Student: The target is a YcfA family protein from Acetobacteraceae: MRDIVDMKAADLLARLRRLANKNGWDMTERKGKGSHIVVRLNGKPTVVSNHRGDIATGTFRKILKDLGLTETDLEV
The starting nanobody, numbered sequentially, is: EVQLVESGGGLVQTGDSLRLSCAASGSLEGVSFMAWFRQAPGKQRELVARVSSDGSTRYADFAKVRFTISRDTAKQTVYLQMSSLRPEDTAVYYCAVNMRGRQYWGQGTQVTVSS

Here is the predicted structure of the unmutated complex.
Amino acid sequence: MRDIVDMKAADLLARLRRLANKNGWDMTERKGKGSHIVVRLNGKPTVVSNHRGDIATGTFRKILKDLGLTETDLEV
Amino acid sequence: EVQLVESGGGLVQTGDSLRLSCAASGSLEGVSFMAWFRQAPGKQRELVARVSSDGSTRYADFAKVRFTISRDTAKQTVYLQMSSLRPEDTAVYYCAVNMRGRQYWGQGTQVTVSS
């Protein structure tokens, strides 16, 4: 299993964009409150906090669950 | 649950036309789009064309002049009409259906274009 502490918000968003392109999915990113980015991927919403530092493991797992993805899906 | 079966692939010559078909078994209620992808040897799978439930279409740049996606709603079938085929179009072509946030894939059909 890859160490999630090495993944920043920008890296996650880039991987989601590549995944969307690879599958022909629509993806939107909208600036929310504070440092939050509201993401909709293939019709599923989530929120990515674009603050400094790596994404916490629990936050990362919640984002994947929101989007119906596995960690393997992000190996793009 | 939806199952997809592609057909119509084969060996053709440069300049030939070919029509791919993808028949869906099961309900397509809630479908967002149907699409064709292709994967050439050693390359990543790429979108060729998609048709959304409202009838709108989107094509990859390489496909928008030579290929046409269409659907027959009554037969639950999506087609890819390919014209002026070139050796670089050689690939496994996959049908996909996106419904209610899930994507279903067919087994693929081989298209080989000889020079």

Tutor: All structures and binding effects here come from computation, not measurement.

Student: Binder Arg50, in CDR2, forms a salt bridge with target Asp26 and a hydrogen bond to the target's Gly24 backbone. Would editing arginine 50 to valine likely compromise the hold?

Tutor: Yes, likely severely. No reliable pose emerges, probably because valine has neither the charge nor the reach for those bonds.

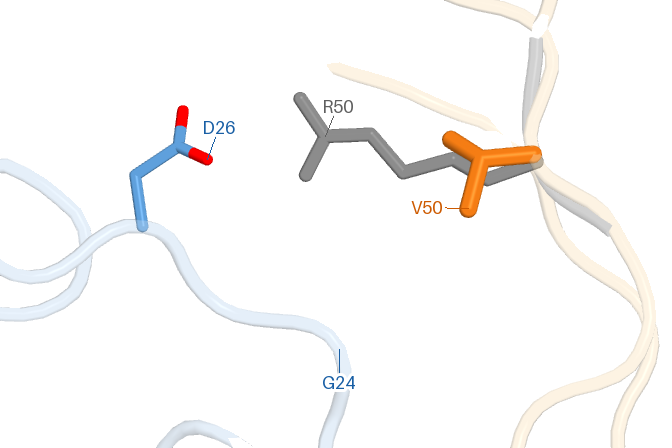
Arginine 50 to valine on the earlier pose, near target Gly24 and Asp26, with old side chains gray, new orange and target residues blue. The close-ups each come from a single predicted structure, whose polar contacts are dashed; the description keeps to bonds found in a majority of the models.

Student: Binder Phe33, in CDR1, rests against target Trp25, and Asn98, in CDR3, hydrogen-bonds to target Asn42. Does phenylalanine 33 to leucine with asparagine 98 to glutamine improve binding?

Tutor: No, predicted binding is far worse, with no dependable pose. Losing the ring or lengthening the amide could be responsible.

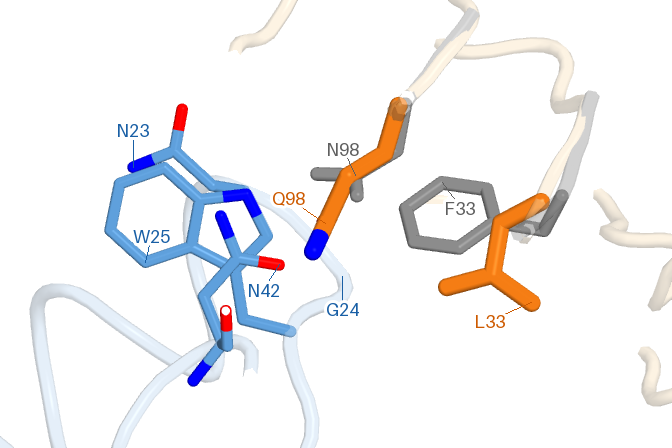
Leucine 33 and glutamine 98 on the earlier pose, with target Asn23, Gly24, Trp25 and Asn42.

Student: Does asparagine 98 to glutamate, changing only that partner of target Asn42, reduce binding?

Tutor: Yes, sharply, in the prediction. The pose becomes uncertain, suggesting that a longer, charged side chain fits poorly here.

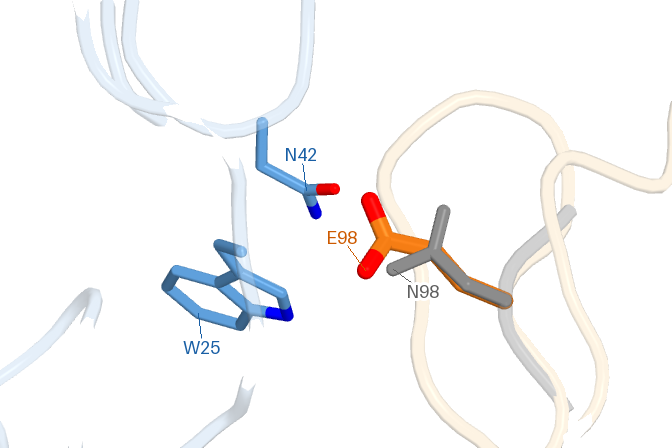
Glutamate 98 on the earlier pose, with target Trp25 and Asn42.

Student: Binder Arg58, in CDR2, also bonds to target Asp26 and Gly24. Would arginine 58 to serine, plus phenylalanine 33 to leucine against target Trp25, loosen the hold?

Tutor: Very likely, and badly. The binder finds no convincing placement. A charge and a ring disappear together, so neither can be singled out.

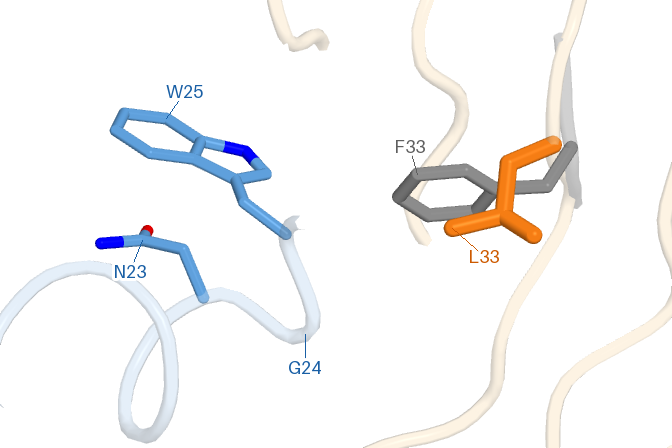
Leucine 33 on the earlier pose, with target Asn23, Gly24 and Trp25.

Student: In the binder's CDR3, Arg100 has no steady contact, while Gln103 hydrogen-bonds to target Trp25 and the Asn23 backbone. Do arginine 100 to glycine and glutamine 103 to asparagine help?

Tutor: Yes, predicted binding goes up, making this the best design so far. Binder Asn103 keeps those bonds and also nestles against target Trp25, although binder Asn98 loses its bond to target Asn42. Gly100 makes no steady contact. The shorter amide may fit more snugly, or glycine may relax the loop. Both edits carry forward.

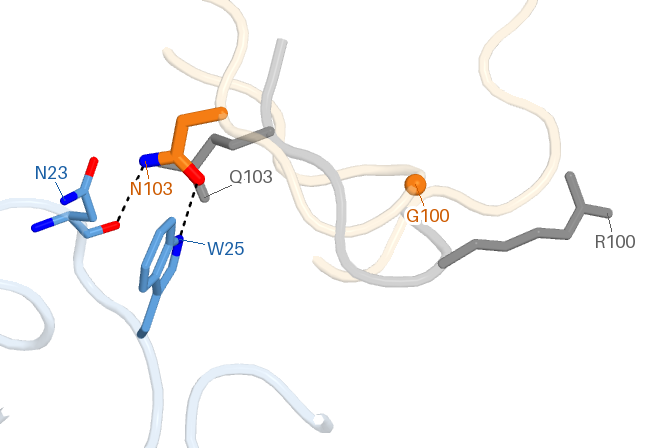
Glycine 100 and asparagine 103, with target Asn23 and Trp25.

Student: Binder Asn98 now only grazes target Trp25 and Asn42, while Phe33 lies against that tryptophan. Do phenylalanine 33 to tyrosine and asparagine 98 to tyrosine reduce binding?

Tutor: Yes, the modelled loss is large, with no trustworthy pose. Either the added hydroxyl at 33 or the bulk at 98 might crowd the interface.

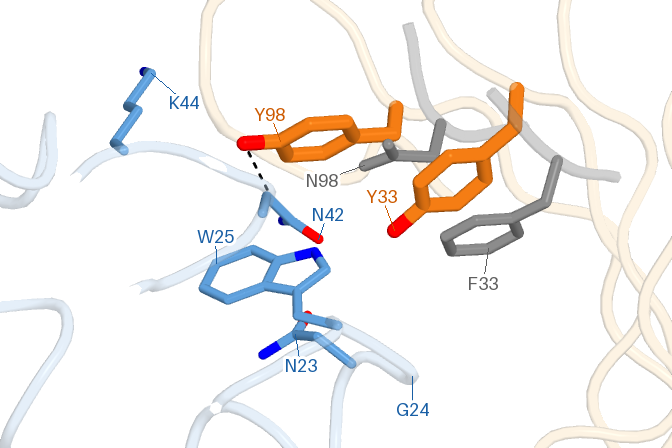
Tyrosines 33 and 98, with target Asn23, Gly24, Trp25, Asn42 and Lys44.

Student: Binder Glu29, in CDR1, has no lasting target contact. Would glutamate 29 to serine compromise the hold?

Tutor: Unlikely; the hold probably stays about the same. Serine makes no steady contact either, so this position seems peripheral. The edit is not kept.

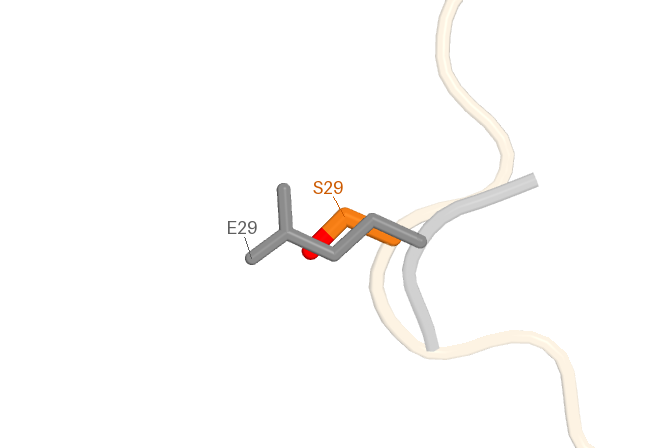
Glutamate 29 to serine, with no target residue close enough to draw.

Student: The backbone of binder Gly101, in CDR3, hydrogen-bonds to target Asn42 and Lys44. Does glycine 101 to serine, with arginine 50 to aspartate at the contact with target Gly24 and Asp26, improve binding?

Tutor: No, computed binding is much worse, and the pose is unresolved. Aspartate plausibly repels target Asp26, though serine's share is unknown.

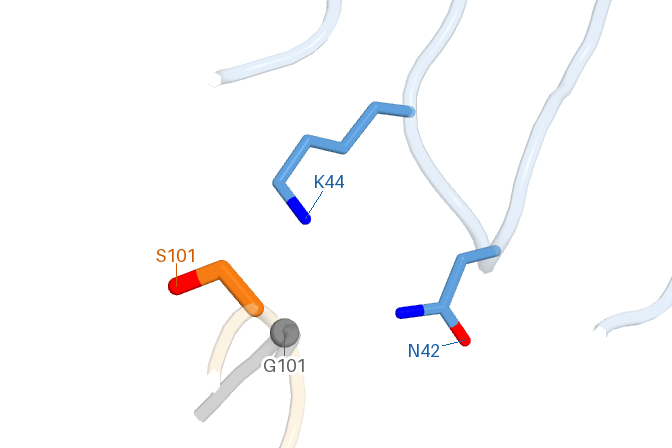
Serine 101 on the earlier pose, with target Asn42 and Lys44.

Student: Do phenylalanine 33 to isoleucine, against target Trp25, and arginine 58 to lysine, at a salt bridge to target Asp26, reduce binding?

Tutor: Yes, predicted binding falls steeply, leaving no credible pose. Lysine preserves the charge, so the lost ring or arginine's particular geometry may matter.

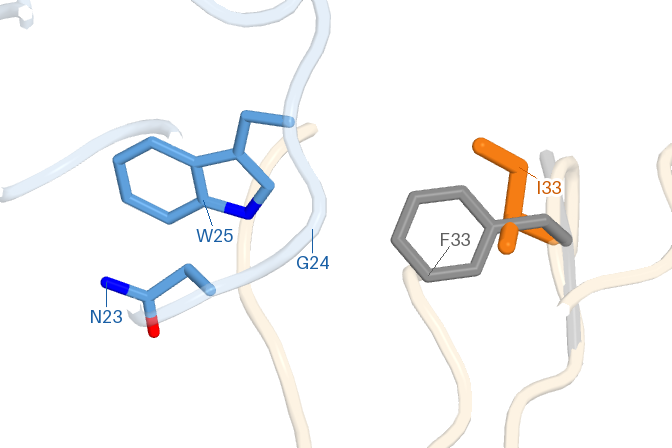
Isoleucine 33 on the earlier pose, with target Asn23, Gly24 and Trp25.

Student: Would arginine 50 to tyrosine, where the binder meets target Gly24 and Asp26, weaken the hold?

Tutor: Yes, probably drastically. No clear pose forms. Tyrosine is large and can donate a hydrogen bond, so its missing charge is a likely reason.

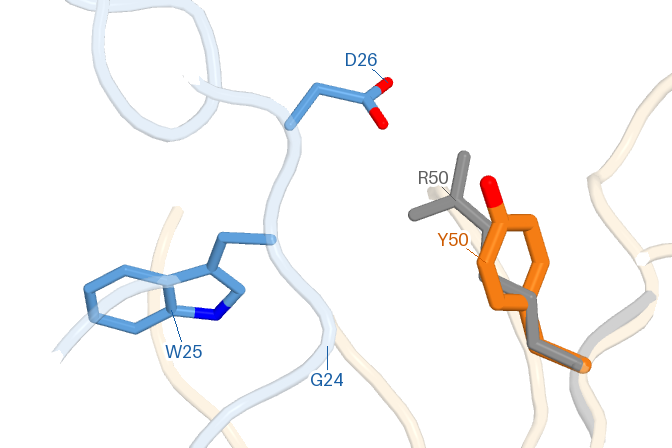
Tyrosine 50 on the earlier pose, with target Gly24, Trp25 and Asp26.

Student: Does arginine 58 to glutamine, at its salt bridge with target Asp26, make the binder bind better?

Tutor: No, it is predicted to bind worse, though a pose survives. Glutamine only brushes target Asp26, and binder Arg45 gains a hydrogen bond to the target's Lys22 backbone. That apparently cannot replace the charge pairing.

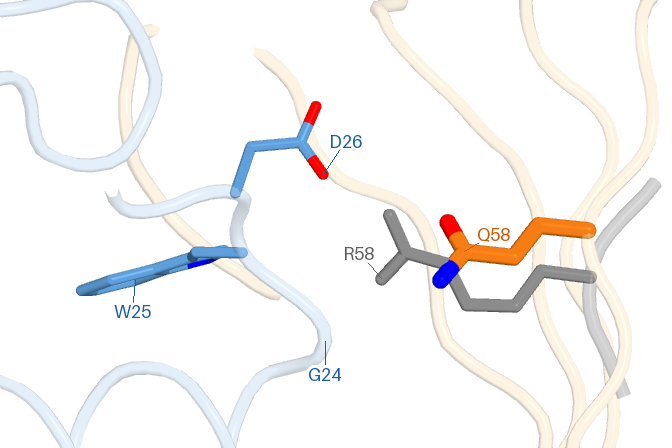
Arginine 58 to glutamine, with target Gly24, Trp25 and Asp26.

Student: Binder Arg102, in CDR3, skims target Asn42. Does arginine 102 to leucine, with arginine 50 to serine at target Gly24 and Asp26, reduce binding?

Tutor: Yes, heavily in the model, with no settled pose. Losing Arg50 could suffice, judging by its single edits, so leucine's effect remains unclear.

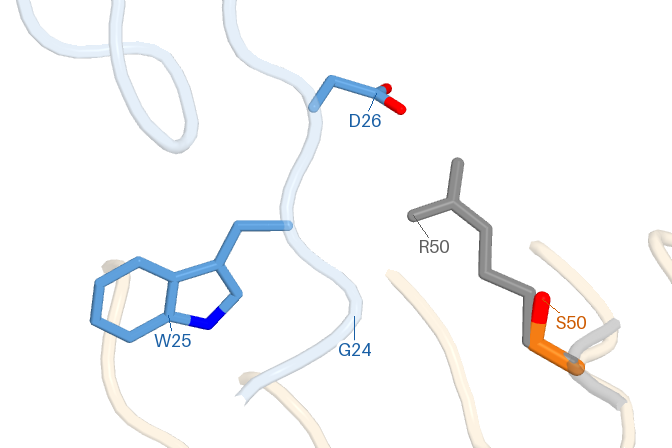
Serine 50 on the earlier pose, with target Gly24, Trp25 and Asp26.

Student: Would phenylalanine 33 to valine, against target Trp25, and arginine 50 to glutamine, bonded to target Gly24 and Asp26, compromise the hold?

Tutor: Yes, a major loss is expected, and the placement is unreliable. Valine offers less packing surface and glutamine no charge; either could contribute.

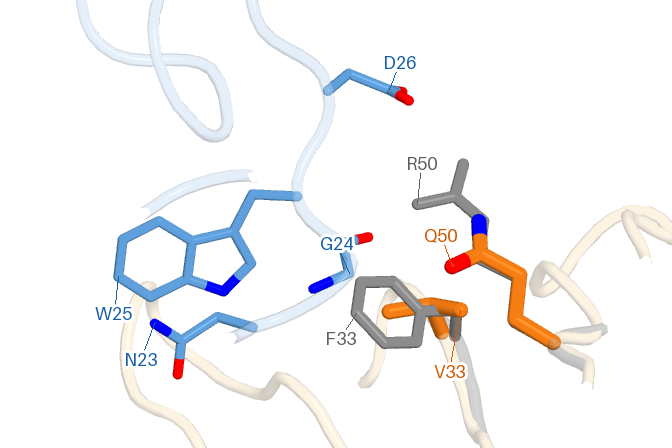
Valine 33 and glutamine 50 on the earlier pose, with target Asn23, Gly24, Trp25 and Asp26.

Student: Does glycine 101 to arginine, where the binder's backbone bonds to target Asn42 and Lys44, improve binding?

Tutor: No, predicted binding stays about the same, so glycine remains. Arg101 keeps only the backbone bond to target Asn42, which binder Gly100's backbone now also engages. The exchange seems roughly even.

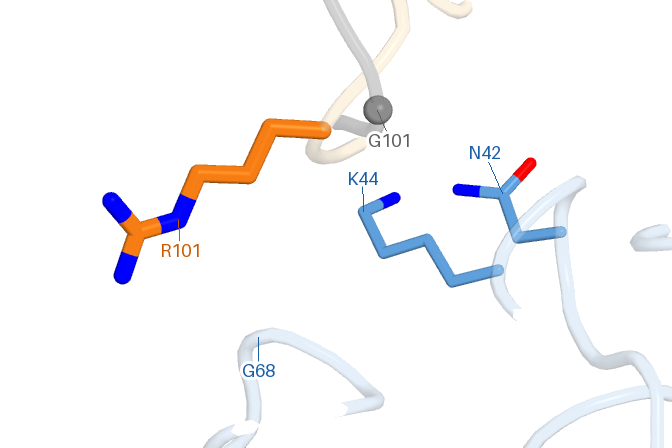
Glycine 101 to arginine, with target Asn42, Lys44 and Gly68.

Student: Binder Asn103 bonds to target Asn23 and Trp25 and, like Phe33, presses against that tryptophan. Do phenylalanine 33 to tyrosine and asparagine 103 to threonine reduce binding?

Tutor: Yes, the computed drop is large, without a firm pose. Both edits may disturb the fit around target Trp25, but their effects cannot be separated.

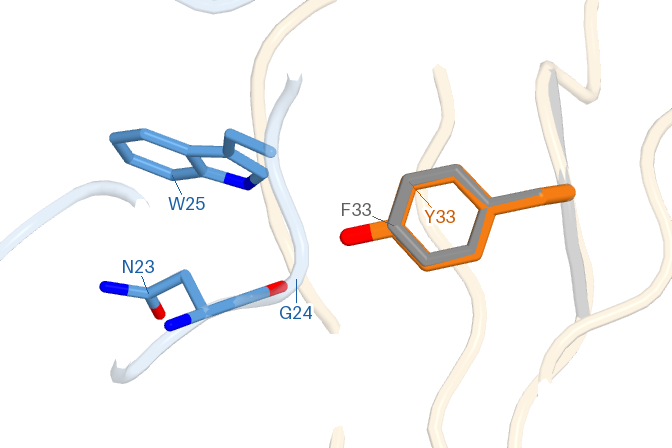
Tyrosine 33 on the earlier pose, with target Asn23, Gly24 and Trp25.

Student: Would asparagine 98 to valine, lightly touching target Trp25 and Asn42, and asparagine 103 to tyrosine, bonded to target Asn23 and Trp25, loosen the hold?

Tutor: Yes, likely by a lot. The pose is undetermined, perhaps because neither replacement reproduces a compact amide's hydrogen bonding.

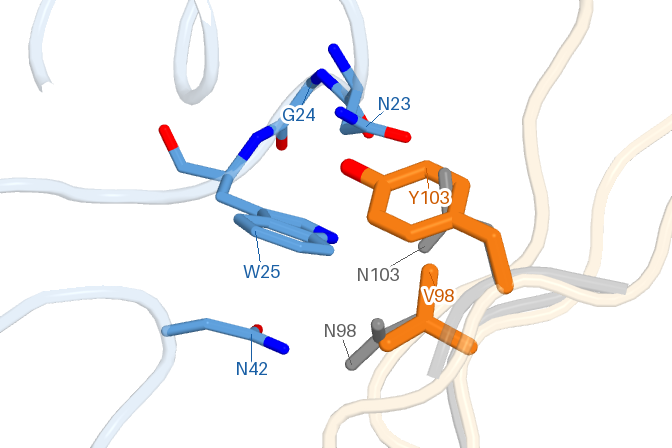
Valine 98 and tyrosine 103 on the earlier pose, with target Asn23, Gly24, Trp25 and Asn42.

Student: Does arginine 102 to proline, at that faint contact with target Asn42, improve binding?

Tutor: Yes, predicted binding rises, and this becomes the best design so far. Proline only grazes target Trp25, and binder Asn103 stops packing against it. However, binder Asn98 regains its bond to target Asn42, and Gly100's backbone bonds to target Lys44. Proline restricts the backbone, so it may shape CDR3 favorably.

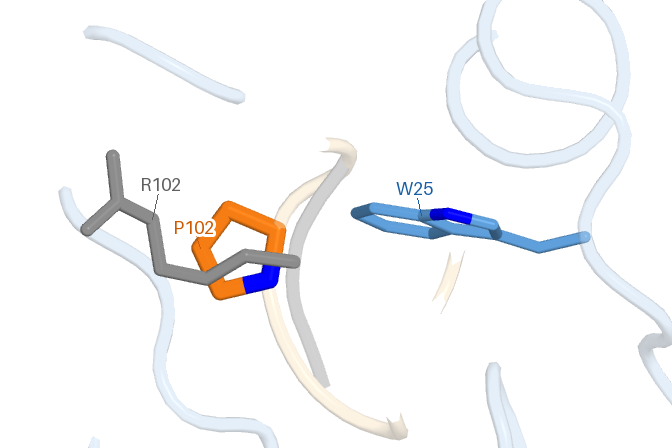
Arginine 102 to proline, with target Trp25.

Student: Does asparagine 98 to threonine, at the restored bond to target Asn42, reduce binding?

Tutor: Yes, predicted binding drops greatly, with no assured pose. Since glutamate also fares badly, asparagine's exact length and amide probably matter.

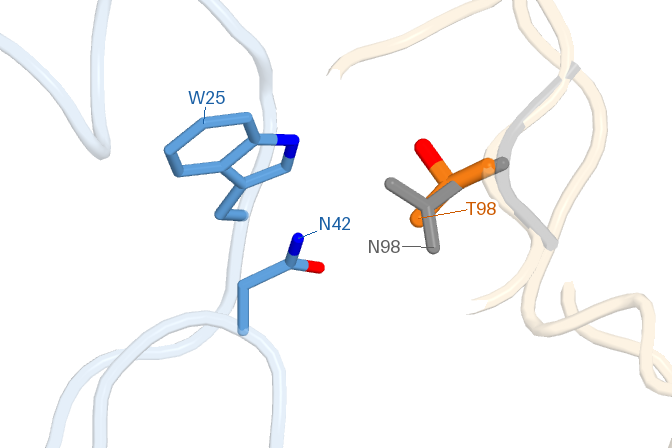
Threonine 98 on the earlier pose, with target Trp25 and Asn42.

Student: Which candidate is best overall?

Tutor: The one combining arginine 100 to glycine, arginine 102 to proline and glutamine 103 to asparagine. It is predicted to bind far better than the start, with moderate confidence in its interface.
Its sequence is: EVQLVESGGGLVQTGDSLRLSCAASGSLEGVSFMAWFRQAPGKQRELVARVSSDGSTRYADFAKVRFTISRDTAKQTVYLQMSSLRPEDTAVYYCAVNMGGPNYWGQGTQVTVSS

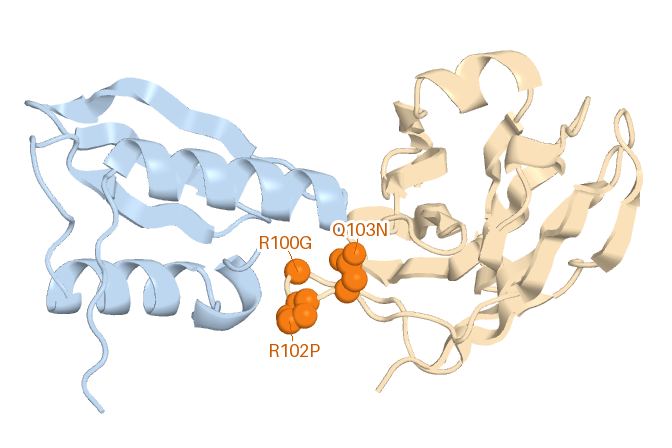
The final complex, target pale blue and binder pale orange, with changed side chains as orange spheres.

Student: What does this target want from a binder?

Tutor: The predictions favor gripping the target's Gly24 to Asp26 loop and the adjoining helix residue Asn23. Binder arginines at 50 and 58 pair with target Asp26 and bond to the Gly24 backbone. Binder Phe33 covers target Gly24 and Trp25, and framework Phe37 covers target Asn23 and Gly24, though Phe33 is never edited alone and Phe37 never at all.

In CDR3, they favor compact amides: Asn98 for target Asn42, and Asn103 for target Asn23 and Trp25. Between them, the backbones of Gly100 and Gly101 reach target Lys44 and Asn42 respectively, with Pro102 apparently shaping the loop. Positions 29 and 101 show some tolerance. The predictions argue against removing the positive charge at 50 or 58 and against replacing Asn98, and suggest caution with the ring at 33.